Engineer: The target is a bacterial ferredoxin, with this sequence: MNHQATHTASRSLQACIQMCQDCHTTCLQTLSYCLTQGGEHTEKGHLTTLQDCADICQTSADFMLRESHLHQHTCQACAEICLHCAEHCSKMNDETMQRCADVCRQCAESCREMASMHH

The starting binder is this nanobody: QVQLQESGGGSVQAGGSLTLSCAASGYTSNVLFMGWFRQAPGKENEGVAAINVRNGSPTYADSVKGRFTISRDNAKDTVYLRMNSLKPEDTAIYYCASFEYSRGKSEYDIYWGQGTQVTVSS

Folding the sequences together gives this model.
Amino acid sequence: MNHQATHTASRSLQACIQMCQDCHTTCLQTLSYCLTQGGEHTEKGHLTTLQDCADICQTSADFMLRESHLHQHTCQACAEICLHCAEHCSKMNDETMQRCADVCRQCAESCREMASMHH
Amino acid sequence: QVQLQESGGGSVQAGGSLTLSCAASGYTSNVLFMGWFRQAPGKENEGVAAINVRNGSPTYADSVKGRFTISRDNAKDTVYLRMNSLKPEDTAIYYCASFEYSRGKSEYDIYWGQGTQVTVSS
Repeated sequence: MNHQATHTASRSLQACIQMCQDCHTTCLQTLSYCLTQGGEHTEKGHLTTLQDCADICQTSADFMLRESHLHQHTCQACAEICLHCAEHCSKMNDETMQRCADVCRQCAESCREMASMHH
Repeated sequence: QVQLQESGGGSVQAGGSLTLSCAASGYTSNVLFMGWFRQAPGKENEGVAAINVRNGSPTYADSVKGRFTISRDNAKDTVYLRMNSLKPEDTAIYYCASFEYSRGKSEYDIYWGQGTQVTVSS
């Protein structure tokens, strides 16, 4: 595609950037929430999963913002890690964790679509 | 590895105040959060307050907001929990915890103090 800034492609890229930024924010806010809950919310695998998701979402957004030619690889990693995070969060029976799971699923779908776009 | 030493527990009447402290020593460079957790008999461990050690931002459980204040003395690696307007339901063993994250491990590690008893009587 010679026109990477086409209206449709630019919208898809912008939407994915925003979704990653929202997911990054949500995962860090959820981590802080977990620190006030105790029990399973502070299990180290769970906290690590939230941190990993936040980190990859920030990295994926940064690659797309810079228009890195490698952003498809970070988007693929982001999609996989966000799905894992969503599974972790969805096992917990409270509204905050379910909302985090929903955001992570939406981010995973957006990143999967972005990672599959070839040029 | 971090070592945690709690102090300041005791018995008070309802409405009273106590301040807990937690001194961190040893290797503290990977500590991102420090916090207080509590466990009453027959109940699960619950979070009370946590502080981001880089920027000082506190987070509180809803049950203690407005009554408890977490703070940190950066020069001494000590975290404080000032507890005001204490209620009998605040009776528990209070544990200090550190949450460490290192680049080499890419995972959180959690270290606990030995705990200090807080008893609030009617």

Analyst: All the structures and binding outcomes here are computed predictions, and none rests on a measurement.

Engineer: With valine in place of the binder's Phe99 and arginine in place of Ile110, both in CDR3, would you call the result a stronger or weaker binder?

Analyst: Weaker, by prediction, so the starting design remains our reference, the best so far. Phe99 rests against the target's Leu35, Thr42 and Leu47, and Ile110 against its Lys44, but the mutant has no reliable pose. Valine may be too small, and arginine may repel the lysine, though the effects can't be separated.

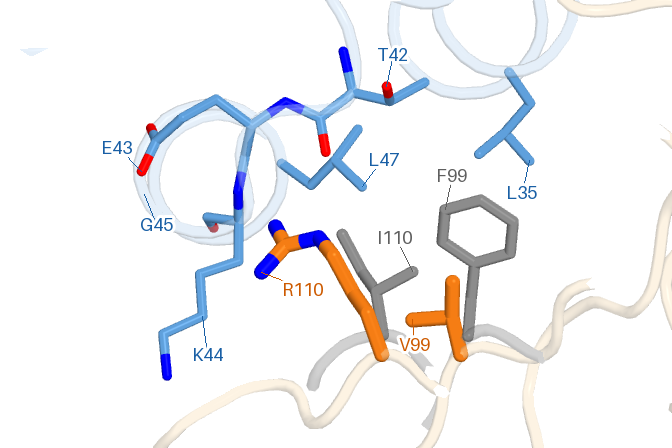
Valine and arginine (orange) replace binder Phe99 and Ile110 (gray), with target residues including Leu35, Thr42, Lys44 and Leu47 in blue. The close-ups each come from a single predicted structure, whose polar contacts are dashed; a bond that most other predictions lack is treated as absent in the text.

Engineer: Would a mutant with leucine in place of Phe33, in CDR1, bind better or worse than the reference?

Analyst: Worse, as modelled. The ring lies on the target's Leu31 and Leu35, and with leucine the binder can't be placed confidently. Leucine is also hydrophobic, so this helical patch probably needs the ring's size or flat shape.

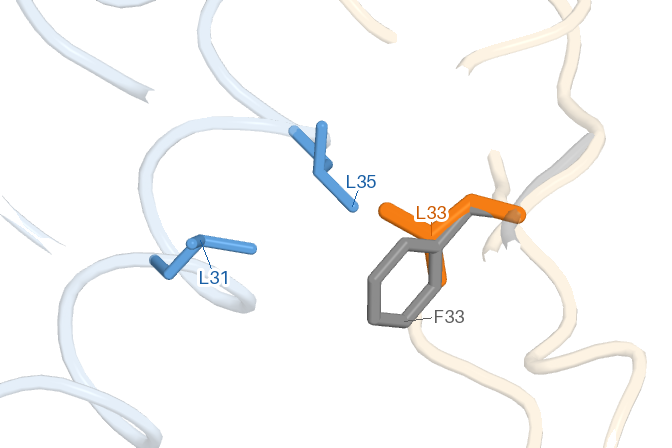
Leucine replaces binder Phe33, overlaid on the reference pose beside target Leu31 and Leu35.

Engineer: Suppose CDR2 has methionine in place of Val53. Does the binder become poorer?

Analyst: No, it is predicted to be about as good, and the reference stays. Neither side chain keeps steady contact with the target, which probably explains the indifference.

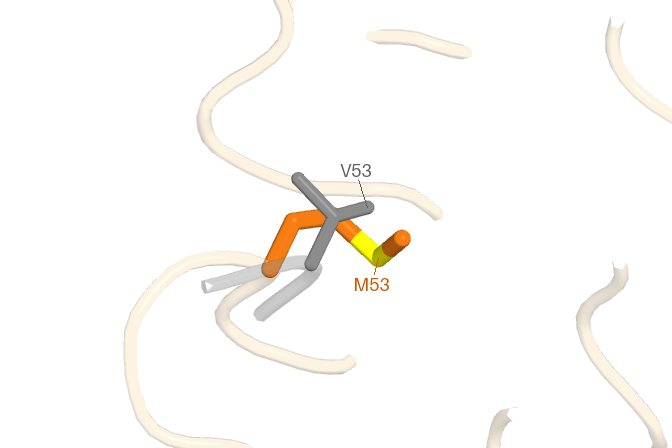
Methionine replaces binder Val53, with no target residue near enough to show.

Engineer: In what direction, if any, would leucine in place of the binder's Phe33 and valine in place of Tyr101 move binding?

Analyst: Downward, in the prediction. The reference sets Phe33 on the target's leucines and CDR3's Tyr101 on target Gln51, while the mutant's pose is uncertain. Leucine at 33 already hurts alone, so valine's share is unknown.

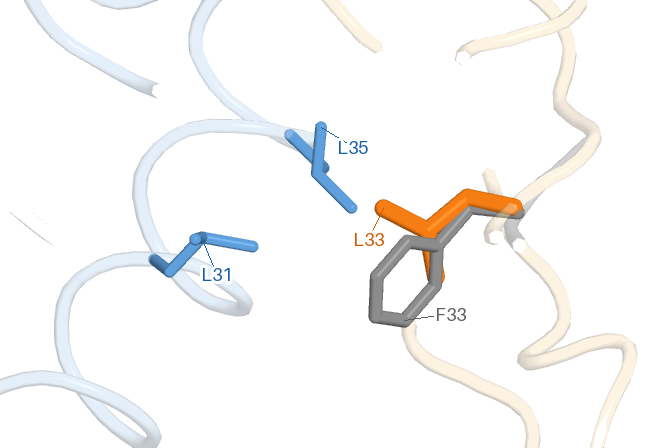
Leucine replaces binder Phe33 in this double mutant, overlaid near target Leu31 and Leu35.

Engineer: If leucine in place of the binder's Phe33 comes with valine in place of Ile110, is the result stronger or weaker?

Analyst: Predicted weaker, again without a dependable pose. Valine shortens the side chain that leans on target Lys44, but losing the ring at 33 could be explanation enough.

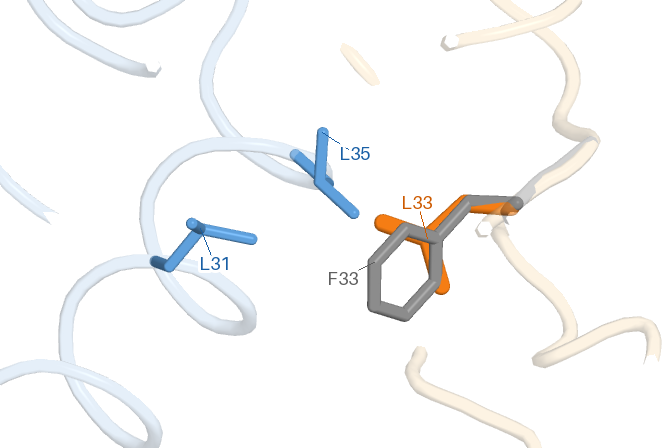
Leucine stands in for binder Phe33, laid onto the reference pose by target Leu31 and Leu35.

Engineer: Would leucine in place of the binder's Tyr101, alone, bind better or worse?

Analyst: It is expected to bind worse. Tyrosine lies against target Gln51, and no convincing arrangement emerges with leucine. An aromatic ring with a hydroxyl may suit that polar neighborhood better than a branched hydrocarbon.

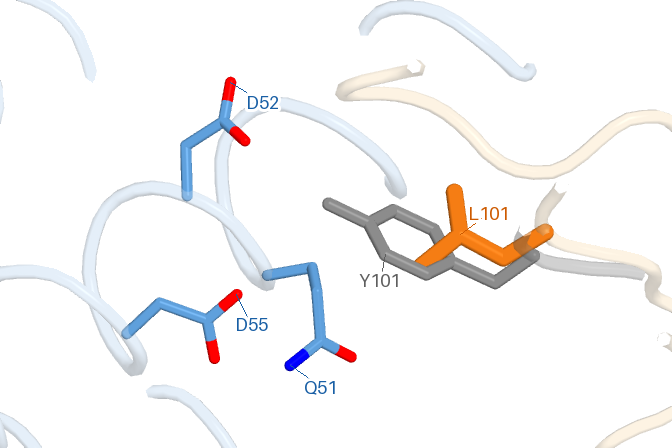
Leucine replaces binder Tyr101, overlaid near target Gln51, Asp52 and Asp55.

Engineer: Suppose CDR3 has leucine in place of Phe99 and asparagine in place of Ser106. Is that a poorer binder?

Analyst: Yes, a poorer one by prediction, and its placement is unresolved. In the reference, Phe99 spans the target's Leu35, Thr42 and Leu47, while Ser106 only grazes its Thr48 and Asp52. Either the lost ring or the added bulk at 106 could be responsible.

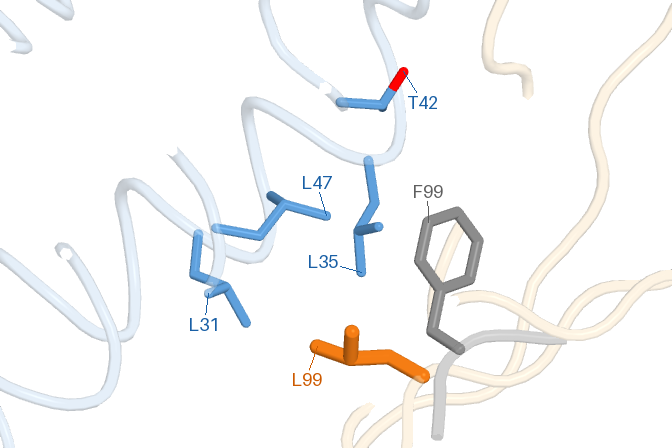
Leucine replaces binder Phe99 near target Leu31, Leu35, Thr42 and Leu47.

Engineer: Which way, if any, would aspartate in place of Ser102, in CDR3, move binding?

Analyst: Upward, as computed, and this mutant becomes the reference. Neither residue touches the target steadily, but a backbone-to-backbone hydrogen bond appears between the binder's framework Gly47 and target Gln37. Aspartate may influence how the binder settles, though the contacts don't show how.

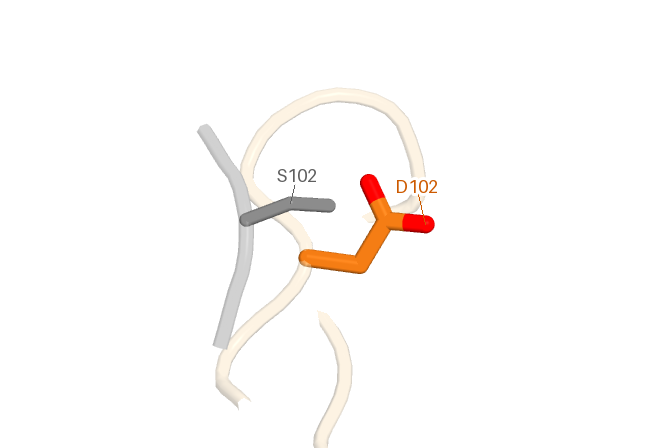
Aspartate replaces binder Ser102, with no target residue close enough to draw.

Engineer: With arginine in place of Lys105 in that same loop, would you call the binder stronger or weaker?

Analyst: Neither; predicted binding is comparable, so lysine stays. It has no lasting target contact, whereas arginine brings its positive charge near target Lys44, and the salt bridge from binder Glu107 to that residue disappears. Both changes look unfavorable, so the contacts don't explain the even result.

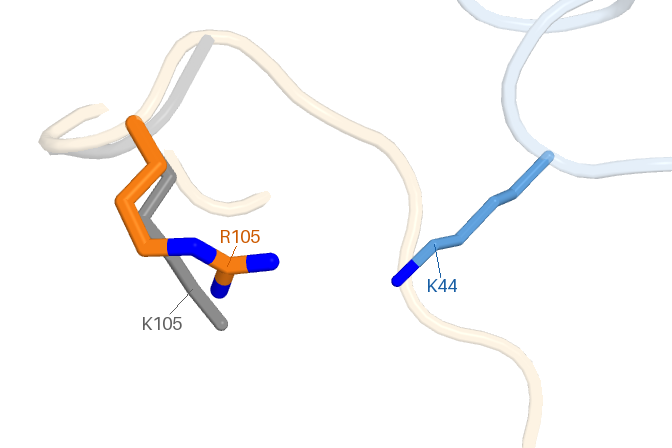
Arginine replaces binder Lys105 near target Lys44.

Engineer: Would lysine in place of the binder's Ser106 do better or worse than the reference?

Analyst: Far worse, in the prediction. Serine just brushes target Thr48 and Asp52, and with lysine there is no trustworthy pose. Although lysine could in principle pair with that aspartate, its length or charge may disturb the loop.

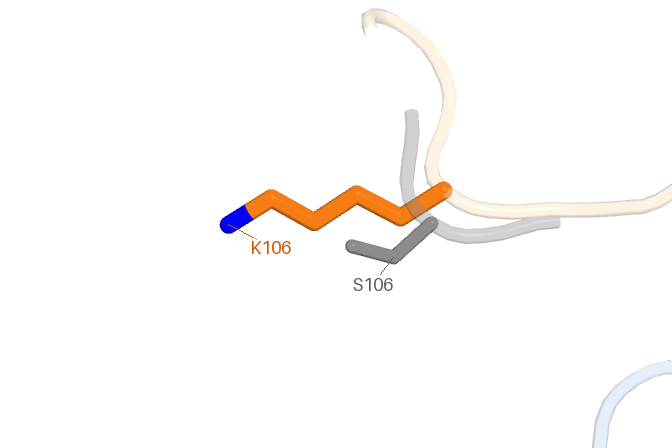
Lysine replaces binder Ser106, with no target residue within drawing range.

Engineer: Suppose the binder has leucine in place of Phe99 and tryptophan in place of Tyr101. Does it become poorer?

Analyst: Yes, much poorer as modelled. Leucine keeps target Leu47 but gives up Leu35 and Thr42, and tryptophan loses tyrosine's hold on target Gln51. Other contacts rearrange, and the backbone bond to target Gln37 goes. Leucine seems to lack reach and tryptophan may fit badly, but neither is isolated here.

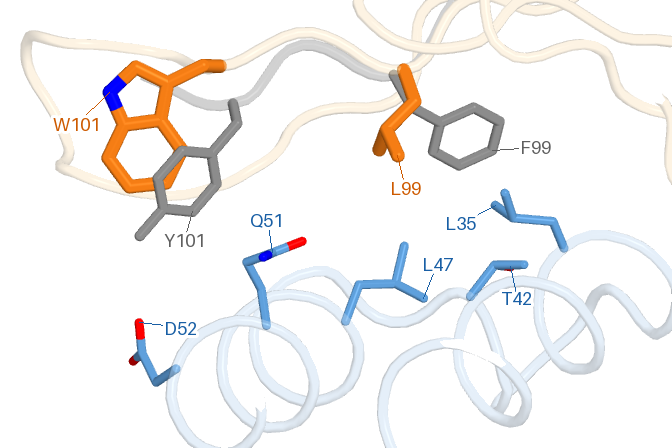
Leucine and tryptophan replace binder Phe99 and Tyr101 near target Leu35, Thr42, Leu47, Gln51 and Asp52.

Engineer: In what direction would binding move with isoleucine in place of Met34 in CDR1 and tryptophan in place of Tyr108 in CDR3?

Analyst: Sharply downward, by prediction. Tryptophan retains tyrosine's packing against target Leu31 and Leu47 and the backbone hydrogen bond with Thr48, but loses both the packing and the hydrogen bond with Gln51. Binder Phe33 also leaves target Leu31, and binder Ala50 leaves target Leu35. Position 34 has no steady contact either way, so tryptophan is the likelier cause.

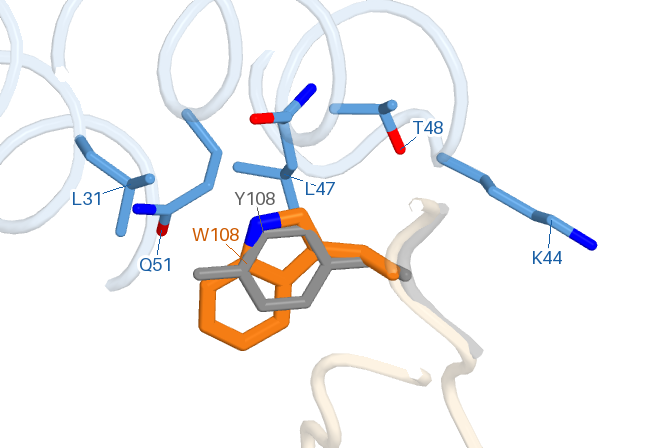
Tryptophan replaces binder Tyr108 among target Leu31, Lys44, Leu47, Thr48 and Gln51.

Engineer: With tyrosine in place of Thr59 in CDR2 and lysine in place of Tyr108, is the binder stronger or weaker?

Analyst: Weaker, as computed. Position 59 trades target Thr36 for Leu31, Ser32 and Leu35, while lysine keeps none of Tyr108's contacts. The binder shifts, bringing its Leu32 onto target Thr48 and Gln51 but taking its Phe37 and Phe99 off target Leu35. The new packing apparently can't make up for what is lost.

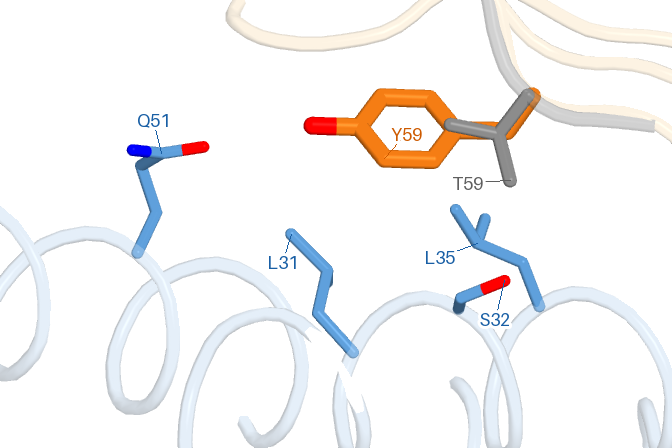
Tyrosine replaces binder Thr59 near target Leu31, Ser32, Leu35 and Gln51, with the old binder laid onto the new pose.

Engineer: Would a CDR1 mutant with glycine in place of Asn30 and aspartate in place of Leu32 bind better or worse?

Analyst: Better, by prediction, and both substitutions enter the reference. Leu32 only skims target Gln51, and neither Asn30 nor the new residues hold a steady contact. The contacts don't explain the gain, though altered loop flexibility or charge might.

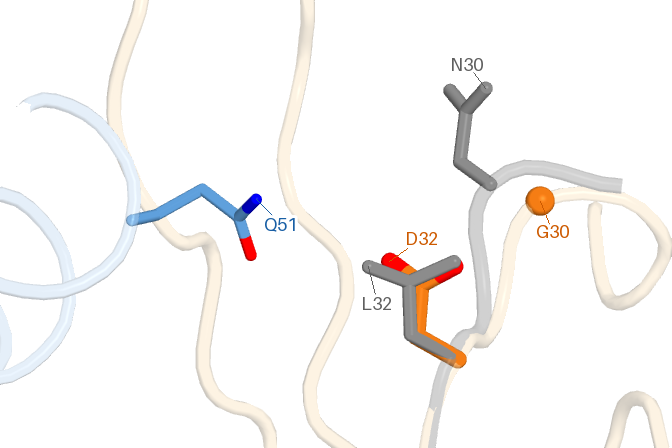
Glycine and aspartate replace binder Asn30 and Leu32, shown with target Gln51.

Engineer: Suppose there is isoleucine in place of Met34 in CDR1 and lysine in place of Arg54 in CDR2. Is the binder poorer?

Analyst: No, it is predicted to be better, and both are carried forward. Neither position engages the target steadily before or after, so the cause is unclear. Isoleucine's presence here does strengthen the suspicion that tryptophan at 108 drove the earlier loss.

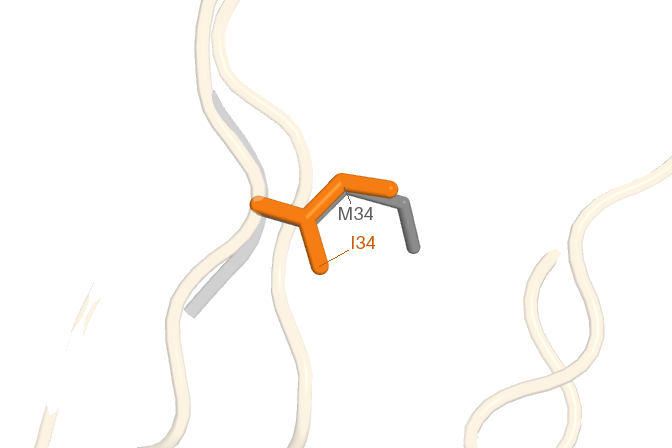
Isoleucine replaces binder Met34, with no target residue near enough to appear.

Engineer: Which way, if any, would methionine in place of the binder's Phe33 and threonine in place of Ser106 move binding?

Analyst: Steeply downward, as modelled, so the reference stands. Methionine still meets target Leu31 and Leu35, and threonine lightly touches target Thr48, as serine does, plus Asp52. Such similar contacts don't account for the drop. Losing the rigid ring or adding a branch at 106 could each matter.

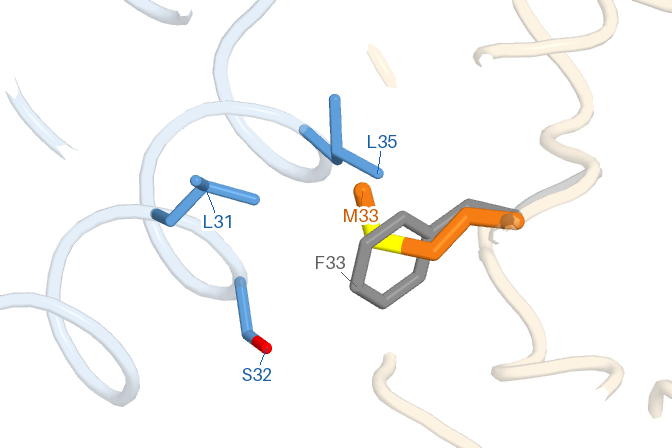
Methionine replaces binder Phe33 beside target Leu31, Ser32 and Leu35.

Engineer: Which design is best overall?

Analyst: The one carrying Gly30, Asp32, Ile34, Lys54 and Asp102. It is predicted to bind far better than the start, with a confidently modelled interface. Its sequence is: QVQLQESGGGSVQAGGSLTLSCAASGYTSGVDFIGWFRQAPGKENEGVAAINVKNGSPTYADSVKGRFTISRDNAKDTVYLRMNSLKPEDTAIYYCASFEYDRGKSEYDIYWGQGTQVTVSS

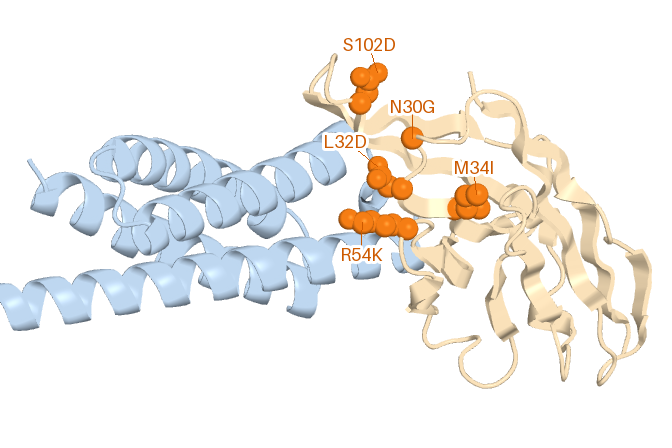
The whole final complex shows the target in pale blue, the binder in pale orange and the changed side chains as orange spheres.

Engineer: What does this target want from a binder?

Analyst: The predictions favor aromatic rings over its helical leucines: binder Phe33 on target Leu31 and Leu35, Phe99 on target Leu35 and Leu47, and Tyr108 on target Leu31 and Leu47. Tyr108 also hydrogen-bonds with target Gln51 and makes a backbone hydrogen bond with target Thr48. The binder's Phe37, Ala50 and Thr59 extend the packing, and its Gly47 pairs backbones with target Gln37.

Around that core, they favor complementary polar groups. In the best design, binder Tyr101 lies on target Gln51 and hydrogen-bonds to Asp52, binder Arg103 forms a salt bridge with target Asp55, and binder Glu107 forms one with target Lys44, against which binder Ile110 rests.

They argue against leucine at binder positions 33 or 101 and lysine at 106. Replacing Phe99 or Tyr108 also looks unfavorable, though that evidence comes only from paired substitutions. The predicted gains all come from keeping the aromatic core and changing loop positions that have little or no direct contact with the target.